# Antibody swaps against a DUF1653 domain-containing protein from Neisseriaceae

The target: MSSNETSKPTEGFYIEASFDRIIAKEKKDREGNTYKAYYVGVIVRTEEATSLYQLKTKSPELYTKYKSGDPLRVRVMPRAFKDFLYFTIVE

The starting antibody Fv, numbered sequentially along each chain: VH: QVQLQQPGADLVRPGVSVKLSCKASGYTFTRAFTNWVKQRPGQGLEWIGMIESGYGVSRLSQKFKDKATLTVDKSSSTAYMQLSSPTSEDSAVYYCARIPITIPSMDYWGQGTLVTVSA VL: DIVLTQSPASLTVSLGQRATISCRASKSLQLADFNLLEWYQQKPGQPPKLLIYRASRLQSGIPARFSGSGSRTDFTLTINPVEADDVATYYCQQSLESPLTFGGGTKLEIK

Structure prediction before any mutation:
Amino acid sequence: MSSNETSKPTEGFYIEASFDRIIAKEKKDREGNTYKAYYVGVIVRTEEATSLYQLKTKSPELYTKYKSGDPLRVRVMPRAFKDFLYFTIVE
Amino acid sequence: QVQLQQPGADLVRPGVSVKLSCKASGYTFTRAFTNWVKQRPGQGLEWIGMIESGYGVSRLSQKFKDKATLTVDKSSSTAYMQLSSPTSEDSAVYYCARIPITIPSMDYWGQGTLVTVSA
Amino acid sequence: DIVLTQSPASLTVSLGQRATISCRASKSLQLADFNLLEWYQQKPGQPPKLLIYRASRLQSGIPARFSGSGSRTDFTLTINPVEADDVATYYCQQSLESPLTFGGGTKLEIK
């Protein structure tokens, strides 16, 4: 994770994954207006499964330098809404 | 203070590979991409490629796929670009520049290495 | 590859006047509310220096007389007022997709 002996990682939740793509989804607010929400699509491969996650981001422009399959490690905040767990990237 | 240190010049014989260095300081080297840019005398800027300094995964423009190889040494915070089979067309100033994971732009550049391929 | 076309190739202005440099992209550089276009200044014998990022955001340490505007495919760097220290070549660059590409440059000279 860190290659600098004198630095320590910031505490938090992290996802290590393979970058897939930037995803834009059209959504509607309470007033019916359309807006776009952006996600970083990632693939996590473990012994048990291959899983796809969409990590919500406010800054999709930071991910244009990645190509499908590139490794990345991002800090996330897990969020819950009703029965659903989702992740928002902490940039 | 962010710095990217490059040797000022390198005289190269045709066909003899050369390895250019870019030593980083003042930032976390592994949380950035190191970019390489070519500029022939009196000419514009041409992106060669970039390497993610933590994982060592590189990407090159198609023009340089068979010309350049990008590597990093994390222990010395140094990025390298090797030019294979240099010709006079490779005589240029070569810059390194960082793109940190937190911004989308090449915000700091090295001073450049002037590579001269003797005729 | 995204082609960036700068105009003019060279520009001569008087001190205190406005300089306007155009950059046109072969496809939209917009992602979300951002336009992924950078402007660099390169003085003779020096590396490029970042002036503007995301089309319109001023880099720290750059004087406010530099500004960027435009969206999608059409972008402008404005220097107002032009000072003697601004003699340089200016490049636009897109950061939307690999390979990263630069415009051909605009050389600014002062009468």

All structures and outcomes here come from computational predictions of the interface, not from measurements.

## Heavy-chain F33S/Y55G

Would F33S/Y55G make the binder better? Probably not; it looks far worse. Heavy-chain Phe33, in CDR-H1, rests against the target's Lys65 and Tyr66. Heavy-chain Tyr55, in CDR-H2, covers the target's Pro71 and Leu72 and hydrogen-bonds to its Glu16. Serine and glycine cannot replace those broad rings, which may be why the variant finds no reliable pose.

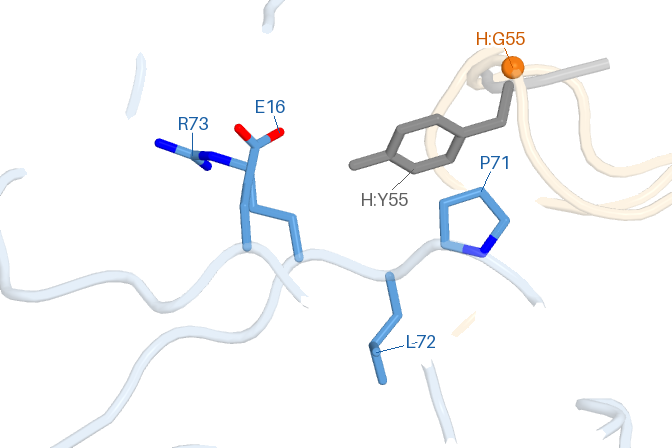
Heavy-chain Y55G laid onto the earlier pose, with the old side chain in gray, the new residue in orange and target Glu16, Pro71, Leu72 and Arg73 in blue. Dashes in these pictures mark polar contacts in a single prediction; a bond that most other predictions lack is treated as absent in the text.

## Heavy-chain Y55F/S105V/M106I

Is predicted binding lower or higher after Y55F/S105V/M106I? Lower. Phenylalanine keeps the ring of heavy-chain Tyr55 but lacks the hydroxyl for bonding to the target's Glu16. Heavy-chain Ser105 and Met106 have no stable target contacts, though β-branched replacements could reshape CDR-H3. The pose becomes uncertain, and no single swap can be blamed.

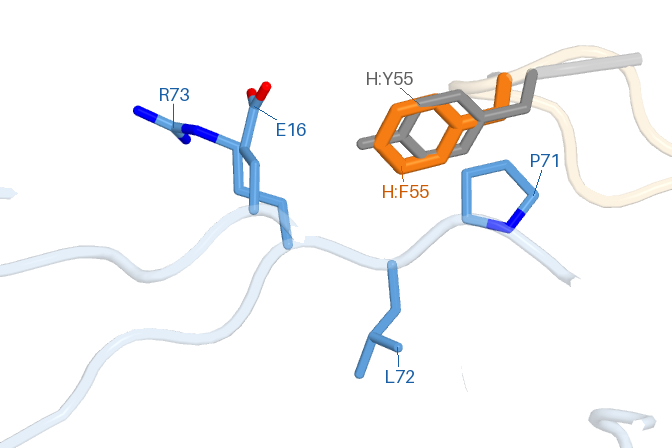
Heavy-chain Y55F beside target Glu16, Pro71, Leu72 and Arg73.

## Heavy-chain Y55Q/R59D

Is Y55Q/R59D a predicted improvement over the best design so far? No, it's a big step backward. Heavy-chain Arg59, in CDR-H2, forms a salt bridge with the target's Asp70, hydrogen-bonds to its Lys65 backbone and lies against its similarly charged Lys67. Aspartate could repel that Asp70, while glutamine removes the ring at heavy-chain 55. Either might explain why no clear pose emerges.

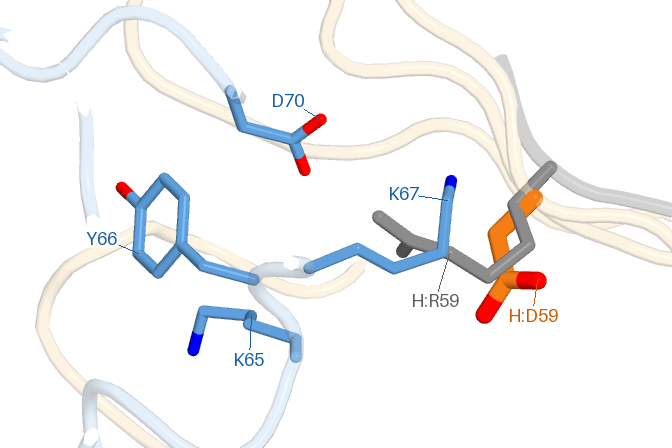
Heavy-chain R59D with target Lys65, Tyr66, Lys67 and Asp70.

## Light-chain F34Y

Would F34Y improve the binder? Probably not; it looks unchanged. Light-chain Phe34, in CDR-L1, leans on the target's Glu61, and tyrosine does the same. The ring seems to supply the contact, with the hydroxyl adding little.

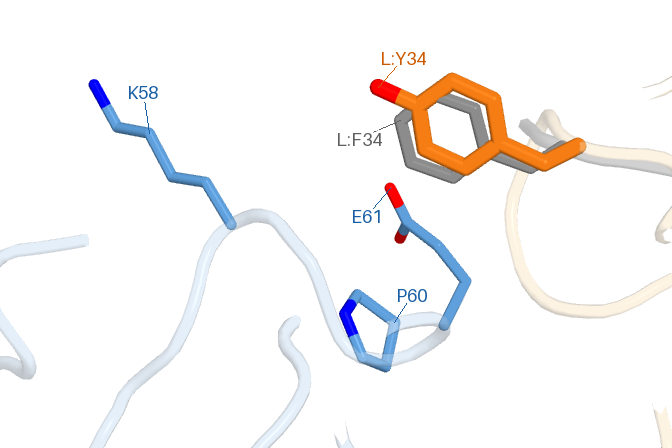
Light-chain F34Y near target Lys58, Pro60 and Glu61.

## Heavy-chain F33Q and light-chain L31S/L36N

Does predicted binding fall or rise with F33Q/L31S/L36N? It falls sharply. In CDR-L1, light-chain Leu31 and Leu36 meet the target's helical Pro60 and Glu61, respectively. Making both polar, along with heavy-chain Phe33, plausibly strips too much nonpolar surface from the interface. The model cannot place this variant with confidence.

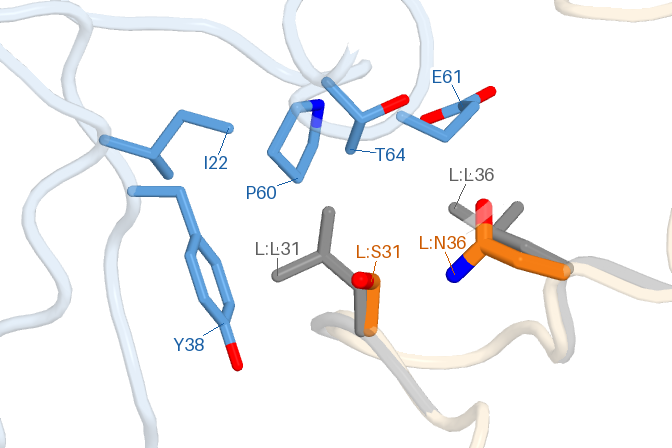
Light-chain L31S/L36N laid onto the earlier pose, with target Ile22, Tyr38, Pro60, Glu61 and Thr64.

## Heavy-chain T102R

Is T102R expected to beat the best design so far? No, it's on par. Threonine and arginine at this CDR-H3 position both just graze the target's Leu62. Neighboring heavy-chain Ile101 gains a backbone hydrogen bond with the target's Lys65, but without a clear benefit, so the swap is not kept.

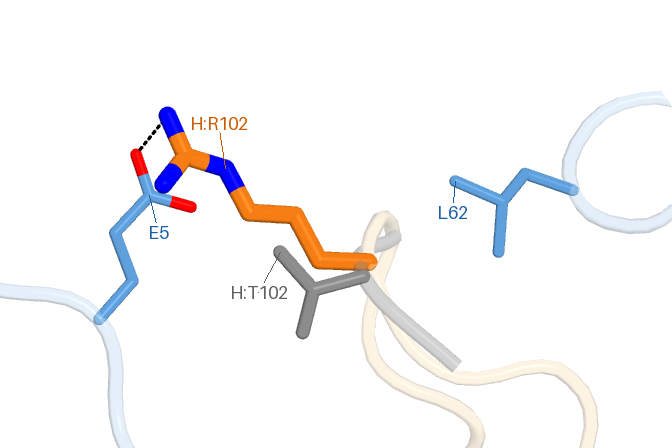
Heavy-chain T102R near target Glu5 and Leu62.

## Heavy-chain R59G/I101L and light-chain L36T

Would R59G/I101L/L36T make a better binder? Probably not; it looks much worse, with no dependable pose. Glycine gives up heavy-chain Arg59's salt bridge and hydrogen bond, and threonine shortens light-chain Leu36 where it meets the target's Glu61. Heavy-chain Ile101 only brushes the target's Leu62, Lys65 and Tyr66, so the other two swaps are likelier culprits.

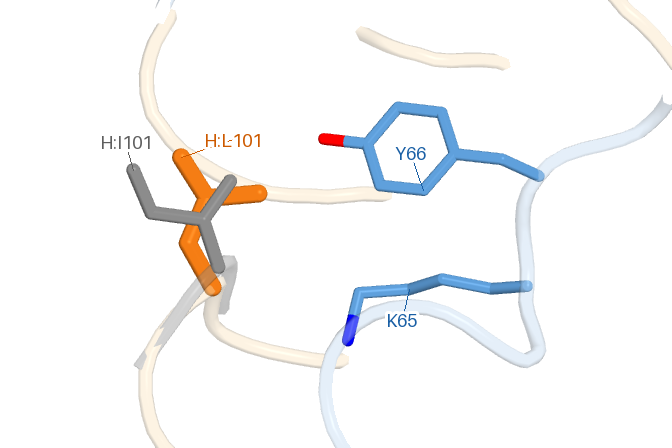
Heavy-chain I101L laid onto the earlier pose, with target Lys65 and Tyr66.

## Heavy-chain F33I

Is modelled binding weaker or stronger after F33I? Far weaker. This swap alone leaves the pose unresolved. Isoleucine is hydrophobic, but branched where heavy-chain Phe33 is flat. The target's Lys65 and Tyr66 appear to favor an aromatic face, which can lie along a lysine's carbon chain and against another ring.

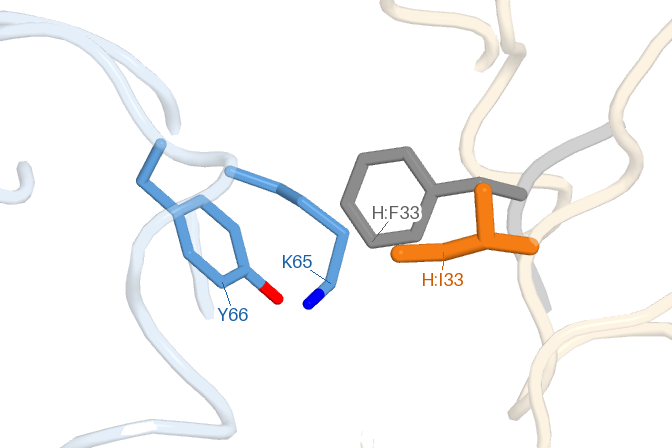
Heavy-chain F33I beside target Lys65 and Tyr66.

## Heavy-chain Y55A and light-chain L36M/R54E

Is Y55A/L36M/R54E a predicted advance? No, it's a major setback, without a convincing pose. Light-chain Arg54, in CDR-L2, forms a salt bridge with the target's Glu61, so glutamate would turn attraction into repulsion. Alanine also removes the ring at heavy-chain 55, and methionine makes light-chain 36 more flexible beside that same target glutamate. Their effects cannot be separated.

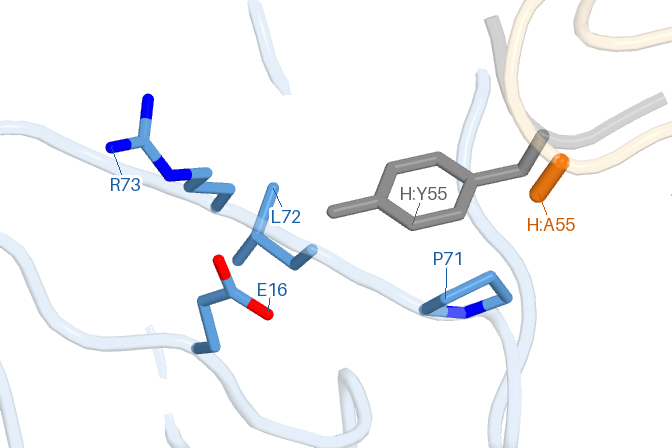
Heavy-chain Y55A with target Glu16, Pro71, Leu72 and Arg73.

## Heavy-chain F33M/I101L

Would F33M/I101L help the binder? Probably not; it looks worse, and its placement is uncertain. Methionine offers the target's Lys65 and Tyr66 a flexible chain in place of heavy-chain Phe33's rigid ring. The result fits an aromatic preference, although leucine at the lightly engaged heavy-chain 101 could contribute.

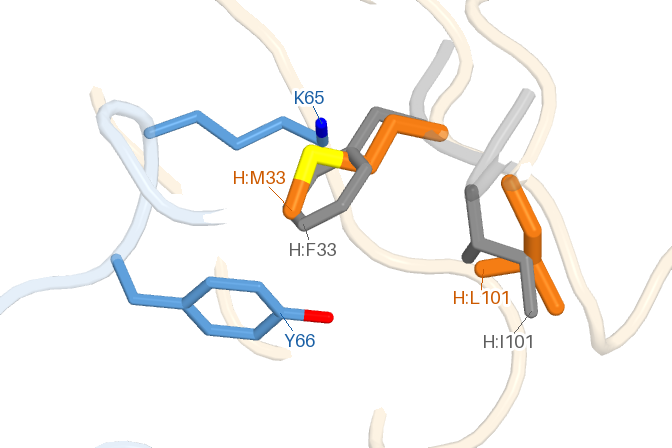
Heavy-chain F33M/I101L beside target Lys65 and Tyr66.

## Heavy-chain E52D

Is predicted binding lower or higher after E52D? Higher, making this the best design so far. Heavy-chain Glu52, in CDR-H2, has no lasting target contact, while aspartate lightly touches the target's Tyr66 and Pro71. Meanwhile, heavy-chain Met50 loses contact with the target's Lys65. The shorter acid may fit more easily, but these contacts don't really explain the gain.

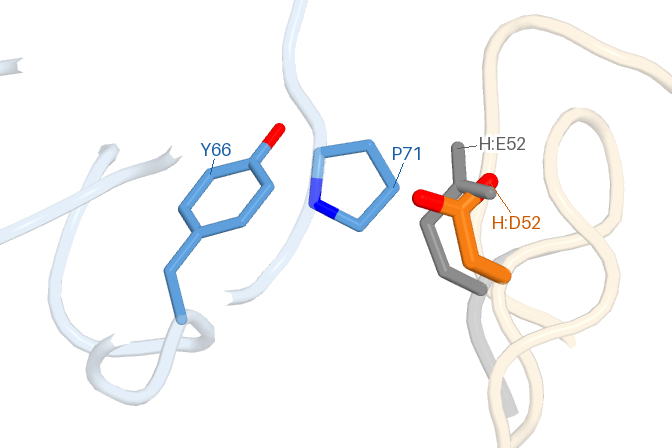
Heavy-chain E52D near target Tyr66 and Pro71.

## Heavy-chain I103E/P104V

Is I103E/P104V a predicted improvement over the best design so far? Yes, and both swaps join E52D. In CDR-H3, heavy-chain Ile103 only skims the target's Met1, Leu62 and Lys65, whereas Glu103 makes a backbone hydrogen bond with that lysine. Heavy-chain Val104 sits against the target's Glu61 as proline did, and heavy-chain Met50 regains the target's Lys65. An acid near lysine and a loop freed from proline could both help.

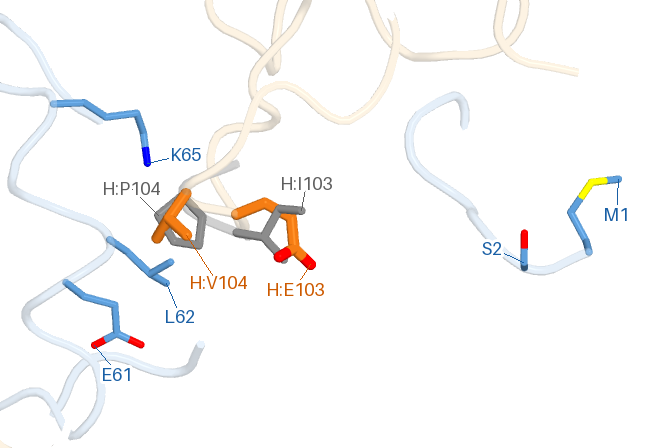
Heavy-chain I103E/P104V with target Met1, Ser2, Glu61, Leu62 and Lys65.

## Heavy-chain I99D

Would I99D make the binder better? Probably not; it looks far worse. Heavy-chain Ile99, at the base of CDR-H3, presses against the target's Lys65, and with aspartate no trustworthy pose remains. An acid beside lysine sounds attractive, but this spot may need nonpolar contact with the lysine's carbon chain, and burying a charge is costly.

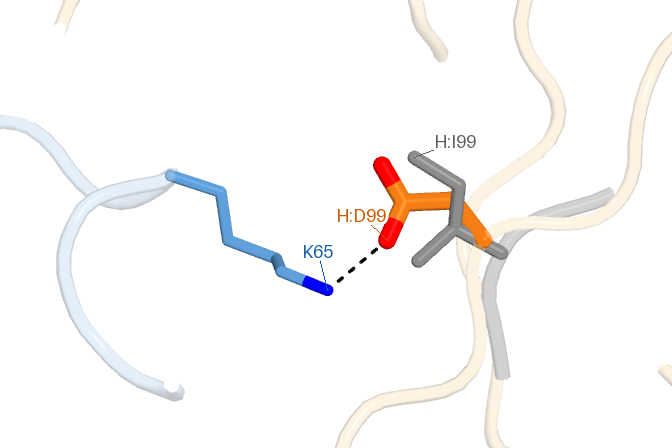
Heavy-chain I99D beside target Lys65.

## Heavy-chain R31G/V104P

Does R31G/V104P lower or raise predicted binding? It lowers it. Glycine loses the faint contact of heavy-chain Arg31, in CDR-H1, with the target's Glu5. Proline at heavy-chain 104 now only grazes the target's Glu61 and Leu62, where valine rested against the glutamate. That suggests valine suits this loop, though R31G may share the blame.

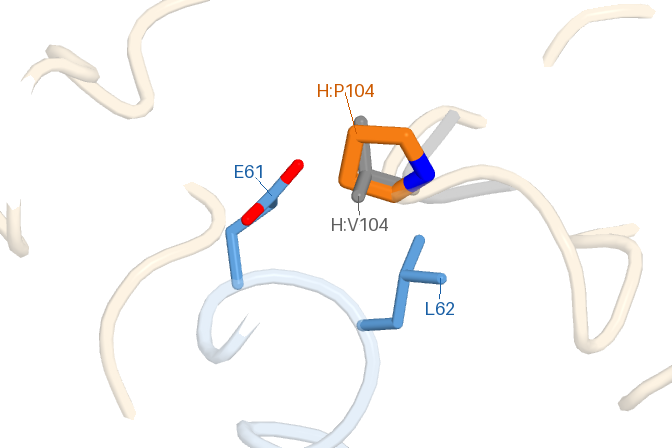
Heavy-chain V104P near target Glu61 and Leu62.

## Heavy-chain Y55F/R59Y and light-chain L96Q

Is Y55F/R59Y/L96Q expected to improve on the best design so far? Yes, and all three swaps are kept. Heavy-chain Tyr55 by now contacts only the target's Pro71 and Leu72, while Phe55 also reaches its Glu16 and Arg73. Heavy-chain Tyr59 gives up arginine's contacts, including the salt bridge, to lie against the target's Tyr66, Asp70 and Pro71 and hydrogen-bond to the Pro71 backbone. Light-chain 96, in CDR-L3, brushes the target's Thr64 as either leucine or glutamine.

The pose shifts too. Light-chain Leu36 reaches the target's Thr64, and light-chain Ser98 meets its Lys65 and Lys67. Heavy-chain Phe33 leaves the target's Tyr66, while heavy-chain Ile99 and Glu103 lose their hold on its Lys65. Broader aromatic packing and relief from like-charge repulsion may outweigh those losses, but no swap is isolated. Y55F also appeared in a poorer design, so its value may depend on context.

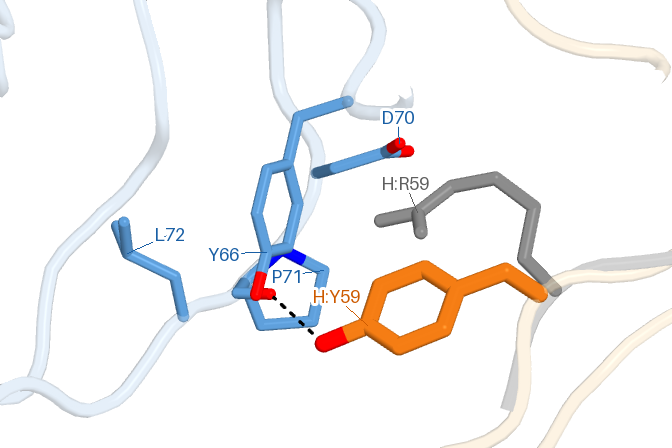
Heavy-chain R59Y with target Tyr66, Asp70, Pro71 and Leu72, the earlier binder laid onto the variant's pose.

## What the target wants from a binder

The best design overall carries heavy-chain E52D/Y55F/R59Y/I103E/P104V and light-chain L96Q. It is predicted to bind far better than the start, though its modelled interface is only moderately certain.

Its sequence: VH: QVQLQQPGADLVRPGVSVKLSCKASGYTFTRAFTNWVKQRPGQGLEWIGMIDSGFGVSYLSQKFKDKATLTVDKSSSTAYMQLSSPTSEDSAVYYCARIPITEVSMDYWGQGTLVTVSA VL: DIVLTQSPASLTVSLGQRATISCRASKSLQLADFNLLEWYQQKPGQPPKLLIYRASRLQSGIPARFSGSGSRTDFTLTINPVEADDVATYYCQQSQESPLTFGGGTKLEIK

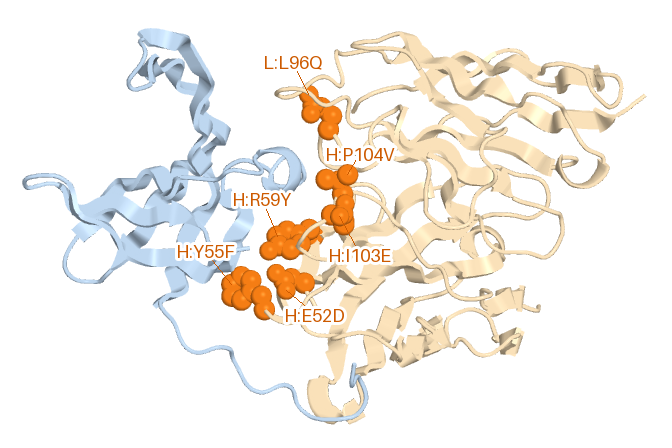
The final complex, with the target in pale blue, the binder in pale orange and side chains that differ from the start as orange spheres.

Around the target's Pro71, the predictions favor rings at heavy-chain 55 and 59, supported by heavy-chain Val57, with the shorter aspartate at heavy-chain 52. Against the target's Lys65, they favor nonpolar surface from heavy-chain Phe33 and Met50. Heavy-chain Glu103 and Val104 are favored as a pair.

At the target's Pro60 and Glu61, the preferred arrangement keeps light-chain Leu31 and Leu36, either phenylalanine or tyrosine at light-chain 34, and the salt bridge from light-chain Arg54. Light-chain Ser95 adds a backbone hydrogen bond with the target's Thr64.

The clearest predicted mistakes are isoleucine at heavy-chain 33 and aspartate at heavy-chain 99. Combined swaps also argue, less directly, against dropping the ring at heavy-chain 55, making the light-chain leucines at 31 and 36 polar, or facing the target's Glu61 or Asp70 with another acid.